The target was an IrrE N-terminal-like domain-containing protein: MKVERMGEKAKAEIKVCGITYLVIVQEHFKAYDDERNLWGYCDYERQIIYVRESLSEERKRQVLIHELTHAMLQEAGYKEQDEDLVTRFSIILHQVLIDNPKLFNV

The starting design was an 87-residue minibinder: QNISAKELEKALIEAMKKNLPPEVTSKEGYEKVEEKAKTNPEAKKLYERAKANREEYEKAVKEGDKRAVLIKGMLYAPAMYMGLKIN

Predicted complex (target, then binder):
């Protein structure tokens, strides 16, 4: 994926239900969350998925898929997302993607 | 080493059965959510999402559209999961 947005260095772009999200890998991504030690965050308003830079590559992938699940549900109109829902579906998505690494090989 | 859309469907269903109640992926479960939708507005909204995504999912499998298979399956199942939890 290619970065198109000005002012931020994104690692990737992911289109979710027609909406483009930027994936940004960095260590700190919200003032309020710096003390919370968050591994990832999905900002629907800015259309950004943050993944903590210090995580292992395997953990970054897990976190990205978790936040991507949030984005998919939000953009598909799921107004309320409990964490159990997101966790279960991110595990399903992760399993399918890991087991089929060339799924989106275009 | 591309999987087919049909093979992706199998992998997705297998992953869902491992991590979700079996009614999420069954005809019986779909009918339970449909029945709840008759009297509960929240269930009705979830049923309509499940129905729309299921129709697109089935079309995607037939057409070999792997991206749509994954996306629509991942949007069908949450509606079912939530709808089945409504009393």
């Amino acid at each position: 994926m290619k970065v198109e947005r000005m002012g931020e260095k994104a690692k990737a772009e992911i289109k979710v239900c027609g909406i483009t999200y930027l994936v940004i890998v960095q260590e700190h991504f919200k003032a309020y969350d710096d003390e919370r030690n968050l591994w990832g965050y999905c900002d629907y308003e800015r259309q950004i998925i943050y993944v903590r830079e210090s995580l292992s590559e395997e953990r970054k992938r897990q976190v990205l898929i978790h936040e991507l699940t949030h984005a998919m549900l939000q953009e598909a109109g799921y107004k309320e997302q409990d964490e159990d829902l997101v966790t279960r579906f991110s595990i399903i998505l992760h399993q399918v993607l890991i087991d089929n690494p060339k799924l989106f090989n275009v | 080493q591309n999987i087919s859309a049909k093979e992706l469907e199998k992998a997705l269903i297998e992953a869902m059965k491992k991590n979700l109640p079996p009614e999420v992926t069954s005809k019986e479960g779909y009918e339970k959510v449909e029945e709840k939708a008759k009297t509960n507005p929240e269930a009705k909204k979830l049923y309509e999402r499940a129905k729309a995504n299921r129709e697109e999912y089935e079309k995607a499998v037939k057409e070999g559209d792997k991206r749509a298979v994954l996306i629509k399956g991942m949007l069908y199942a949450p509606a079912m999961y939530m709808g089945l939890k409504i009393n």

The site was a mostly helical, hydrophobic surface running from target Tyr78 past Phe89, Ile92 and Leu93 to Phe104, with Asp84 and Arg88 supplying charge. The binder laid helix 4 along it, with further contacts from helices 1 and 3 and nearby loops. The structures and the effects of all swaps were computed, not measured. Each trial altered the parent sequence, meaning the best binder up to that point.

## Trial 1: Asn2 and Lys66

With Asn2→Phe + Lys66→Val, the complex was predicted to form less readily. Binder Asn2, in a loop, had only grazed the target, while Lys66 on helix 4 lay against target Leu103. Valine is shorter and less suited to a helix, which may have mattered, but the variant gave no reliable pose to check.

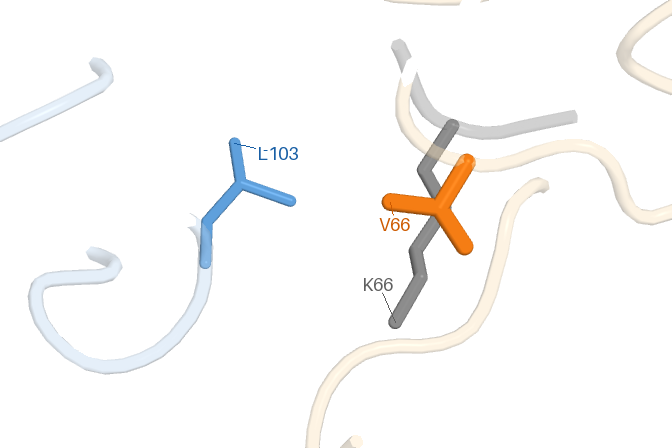
Binder Lys66→Val beside target Leu103, with the old side chain gray, the new one orange and the target's residues blue. The close-ups each come from a single predicted structure, whose polar contacts are dashed; the text follows the consensus of the predictions, so the two can differ.

## Trial 2: Leu20 and Arg49

The Leu20→Phe + Arg49→Val swaps sharply reduced predicted affinity. The binder's loop residue Leu20 had rested on target Arg88, Phe89 and Ile92, and Arg49 on helix 3 had hydrogen-bonded to the backbone of target Gly77. A valine side chain cannot make that bond, though with the variant's placement uncertain, neither swap could be singled out.

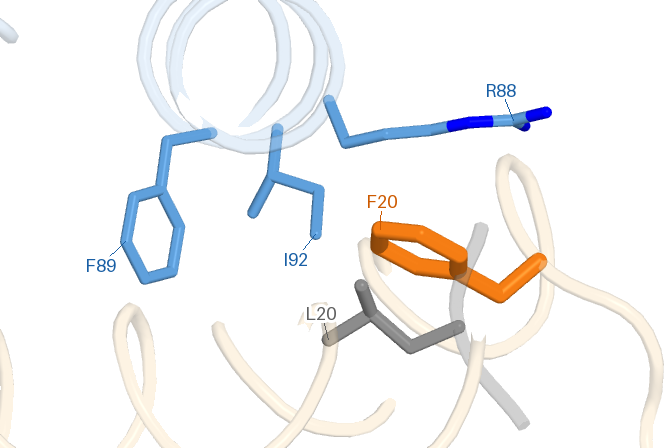
Binder Leu20→Phe beside target Arg88, Phe89 and Ile92.

## Trial 3: Gln1 and Leu70

With Gln1→Glu + Leu70→Lys, binding was expected to be far poorer. Binder Gln1 was peripheral, but Leu70 on helix 4 had sat against target Leu93 and Phe104. No dependable pose emerged; the cost of putting a charge among those nonpolar side chains is the likely explanation.

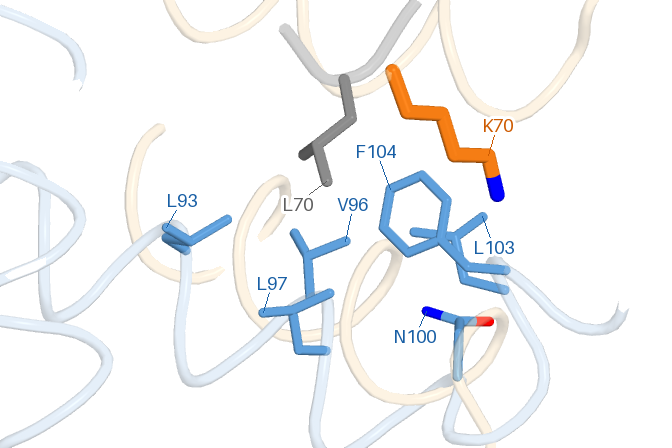
Binder Leu70→Lys, overlaid on the parent's pose, near target Leu93, Val96 and Phe104.

## Trial 4: Arg67 and Ala79

The Arg67→Leu + Ala79→Leu change seemed to hurt modelled binding. On binder helix 4, Arg67 had leaned on target Phe104, and Ala79 had met target Tyr78 through both packing and a backbone hydrogen bond. Leucine may have crowded that close approach, although the variant could not be placed with confidence.

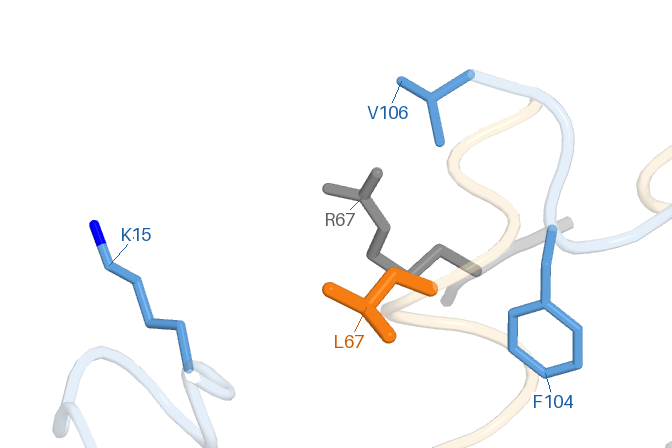
Binder Arg67→Leu near target Lys15, Phe104 and Val106.

## Trial 5: Asn40 and Tyr81

After Asn40→Ser + Tyr81→Lys, the complex was predicted to form much less readily. The binder's loop residue Asn40 had no consistent contact, whereas Tyr81 on helix 4 had covered target Leu85, Arg88 and Phe89 and hydrogen-bonded to Asp84 and Arg88. The new geometry was uncertain, but trading a ring for a positive charge beside an arginine was plausibly costly.

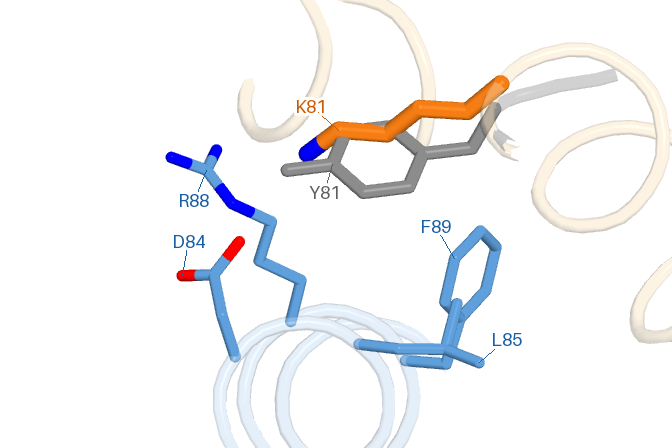
Binder Tyr81→Lys, overlaid on the parent's pose, with target Asp84, Leu85, Arg88 and Phe89.

## Trial 6: Leu12 and Asn19

The Leu12→Gln + Asn19→Gly swaps greatly lowered computed affinity. On binder helix 1, Leu12 had only brushed the target, while Asn19 had touched target Ile92 and made a backbone hydrogen bond to Arg88. Losing a hydrophobic side chain and adding a flexible glycine may have loosened the helix, but there was no trustworthy pose to inspect.

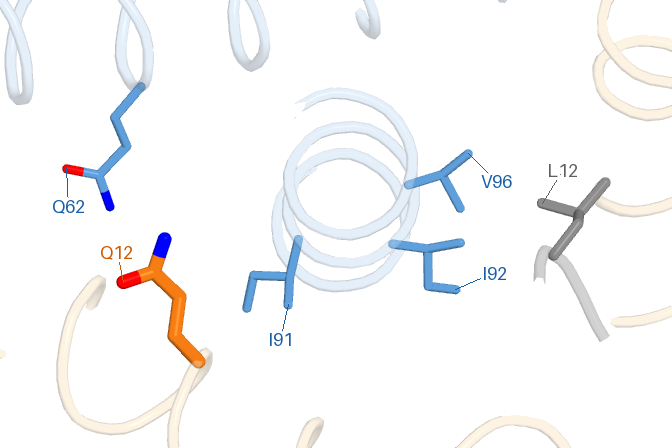
Binder Leu12→Gln, overlaid on the parent's pose, near target Ile92 and Val96.

## Trial 7: Ile3 and Ala15

With Ile3→Phe + Ala15→Tyr, binding was expected to be poorer. Binder Ile3, in a loop, had contacted target Asn100, and Ala15 on helix 1 had sat against target Ile92. The rings may have been too large for those spaces, though the variant's position remained unresolved.

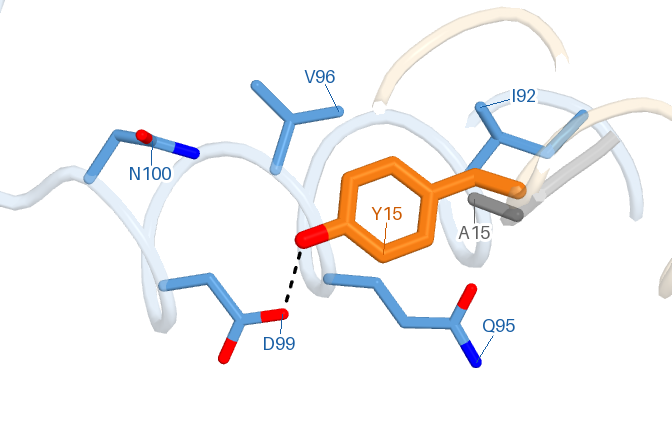
Binder Ala15→Tyr near target Ile92, Gln95 and Val96.

## Trial 8: Met74 and Tyr81

The Met74→Trp + Tyr81→Ile change seemed to hurt predicted binding badly. Binder Met74 on helix 4 had nestled among target Met72, Phe89, Ile92 and Leu93. Rigid tryptophan may have overfilled that spot, while isoleucine removed the ring and hydroxyl of binder Tyr81. No convincing pose emerged, and either swap could have been responsible.

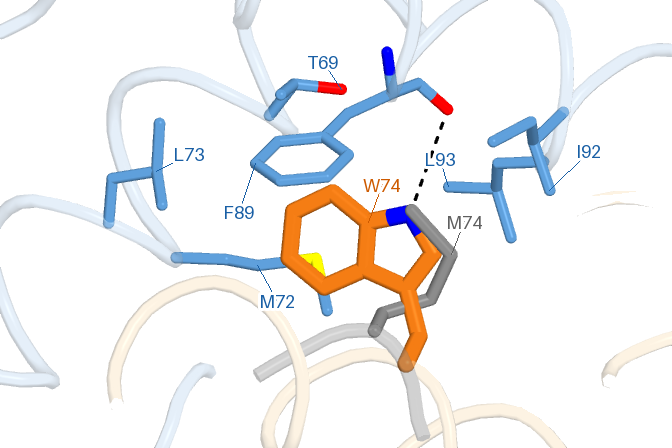
Binder Met74→Trp among target Met72, Phe89, Ile92 and Leu93.

## Trial 9: Gln1 and Leu70

With Gln1→Ala + Leu70→Phe, the complex was predicted to form less readily. Binder Ala1 settled against target Lys102, and Phe70 added target Val96 while keeping Leu93 and Phe104. These extra contacts did not explain the decline, and the starting design remained the parent sequence.

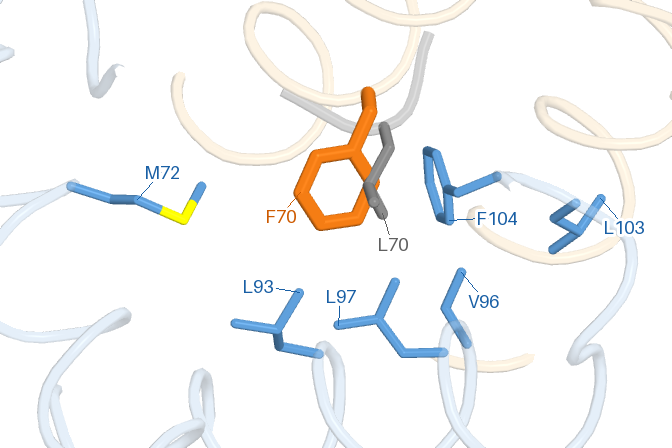
Binder Leu70→Phe beside target Leu93, Val96 and Phe104.

## Trial 10: Asn19 and Ile71

The Asn19→Tyr + Ile71→Met swaps enhanced predicted affinity. Binder Tyr19 kept the backbone hydrogen bond to target Arg88 and the contact with Ile92, and now also lay on Ile91 and hydrogen-bonded to Gln95. On binder helix 4, Ile71 had scarcely reached target Met72, whereas Met71 packed against both it and Cys17. Longer reach at either position may have helped, even though binder Met82 lost touch with target Leu85. Both swaps entered the parent sequence.

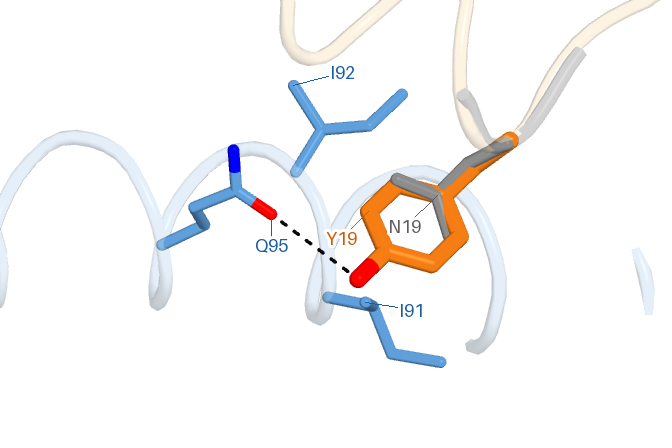
Binder Asn19→Tyr beside target Ile91, Ile92 and Gln95.

## Trial 11: Arg49 and Pro78

With Arg49→Lys + Pro78→Val, binding was expected to be far better. Binder Lys49 stayed against target Tyr78 and added a hydrogen bond to the backbone of target Ala76. Binder Val78 touched target Leu73, Tyr78 and Phe89, just as proline had, but it restored a backbone NH that may have steadied helix 4. The two contributions could not be separated.

Elsewhere, binder Leu70 gained target Val96 and binder Met82 regained target Leu85. Binder Arg67 left target Phe104, and the hydrogen bonds from binder Ala79 and Tyr81 to target Tyr78 and Asp84, respectively, disappeared. Both swaps were carried forward.

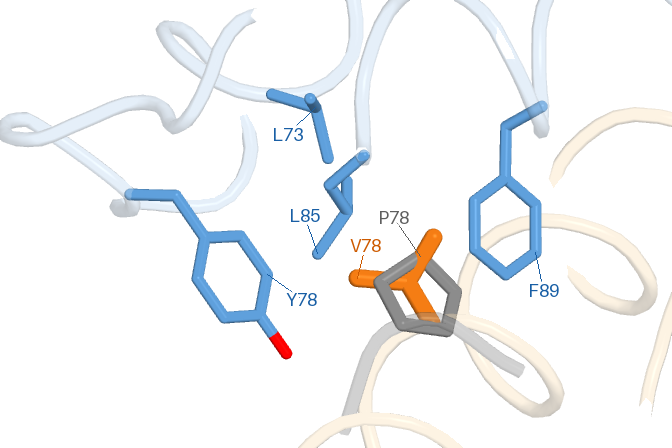
Binder Pro78→Val among target Leu73, Tyr78, Leu85 and Phe89.

## Trial 12: Leu12 and Leu75

The Leu12→Pro + Leu75→Gln change seemed to hurt modelled binding severely. Binder Leu12 had little target contact, but proline could have disrupted helix 1. Leu75 on binder helix 4 had covered target Met72 and Ala76, a nonpolar patch ill suited to glutamine. Without a reliable pose, both explanations stayed tentative.

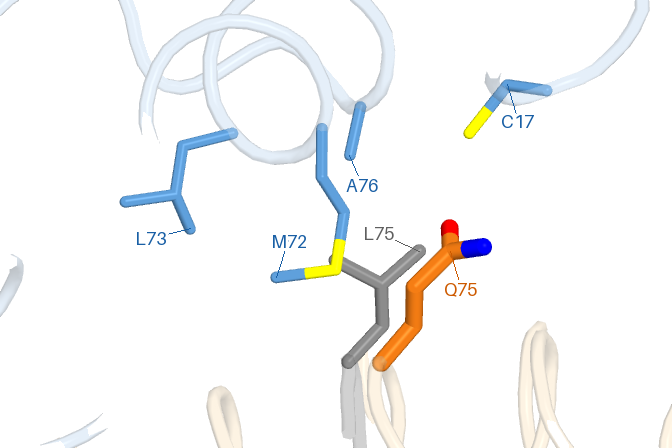
Binder Leu75→Gln, overlaid on the parent's pose, near target Met72 and Ala76.

## Trial 13: Met74 and Tyr81

After Met74→Val + Tyr81→Trp, the complex was predicted to form about as readily. Binder Val74 kept target Met72, Phe89 and Leu93 but lost Ile92. Binder Trp81 still covered target Leu85, Arg88 and Phe89 without the hydrogen bond to Arg88, suggesting that the ring mattered more than the hydroxyl. New contacts elsewhere, including binder Met71 with target Val16, may also have compensated. Neither swap was kept.

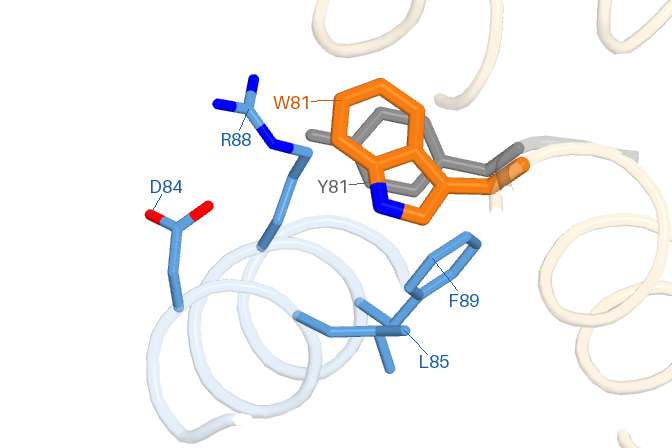
Binder Tyr81→Trp with target Asp84, Leu85, Arg88 and Phe89.

## Trial 14: Leu70 and Met82

The Leu70→Gln + Met82→Phe swaps strongly reduced computed affinity. Binder Leu70 had lain on target Leu93 and Val96, and Met82, farther along helix 4, on target Tyr78 and Leu85. A polar amide probably suited the first patch poorly, and a stiff ring may have crowded the second, but the variant's placement was uncertain.

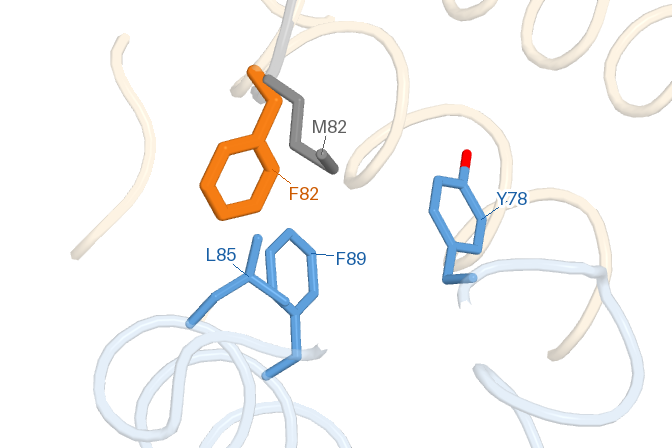
Binder Met82→Phe, overlaid on the parent's pose, near target Tyr78, Leu85 and Phe89.

## Trial 15: Leu20 and Leu70

With Leu20→Tyr + Leu70→Phe, binding was expected to be much poorer. Binder Phe70 added target Leu103 and Phe104, but Tyr20 lost target Phe89. Despite other gains, binder Met16 left target Ile92, binder Met74 left target Met72, and binder Tyr19 lost its bond to target Gln95. The added bulk may have shifted the binder's seating.

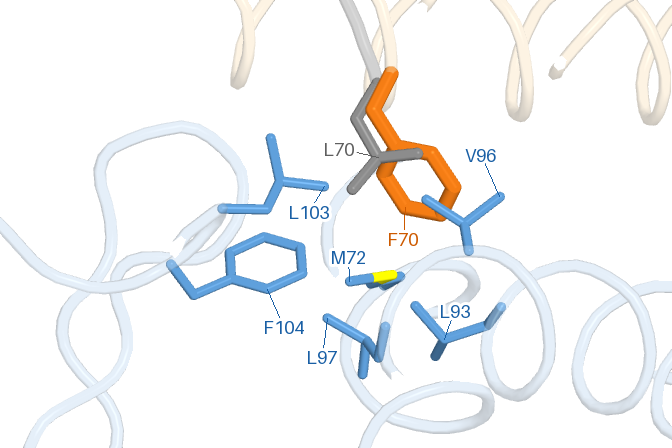
Binder Leu70→Phe among target Leu93, Val96, Leu103 and Phe104.

## Trial 16: Leu20 and Lys49

The Leu20→Phe + Lys49→Met change seemed to hurt predicted binding greatly. Binder Phe20 exchanged target Phe89 for Leu85, and among other shifts, binder Met16 again left target Ile92. Binder Met49 still touched target Tyr78 but could not donate the hydrogen bond to Ala76. Every variant with a ring at binder position 20 fared far worse, suggesting a poor fit, although each carried a second swap.

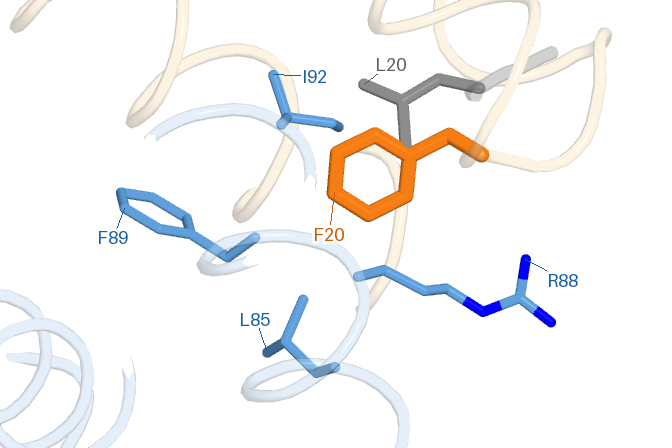
Binder Leu20→Phe with target Leu85, Arg88, Phe89 and Ile92.

## What the target wants

The best design came from trial 11 and carried Asn19→Tyr + Arg49→Lys + Ile71→Met + Pro78→Val. It ranked far above the start, with a confidently predicted interface.

Its sequence was: QNISAKELEKALIEAMKKYLPPEVTSKEGYEKVEEKAKTNPEAKKLYEKAKANREEYEKAVKEGDKRAVLMKGMLYAVAMYMGLKIN

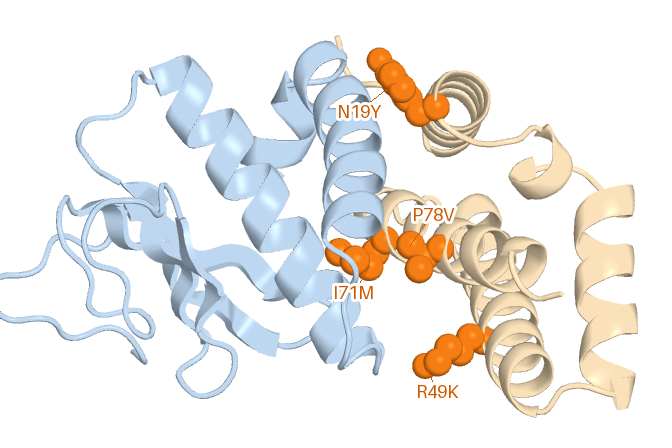
The final complex, with the target pale blue, the binder pale orange and the side chains that differ from the start as orange spheres.

The predictions favor a nonpolar face on binder helix 4, with Leu70, Met71, Met74, Leu75, Val78 and Met82 covering the surface around target Met72, Tyr78, Phe89 and Leu93. They also favor an aromatic residue at binder position 81, against target Leu85, Arg88 and Phe89. Around that core, the preferred binder has Tyr19 reaching target Ile91 and Gln95, Leu20 fitting against target Phe89 and Ile92, and Lys49 donating a hydrogen bond to the target backbone.

The predictions disfavor charged or polar replacements for binder Leu70 and Leu75, rings at 20 and 70, extra bulk at 15, 74 and 79, and proline or glycine within the contacting helices. Because every swap came paired, these preferences are inferences, but together they suggest that fit matters more here than simply adding contacts.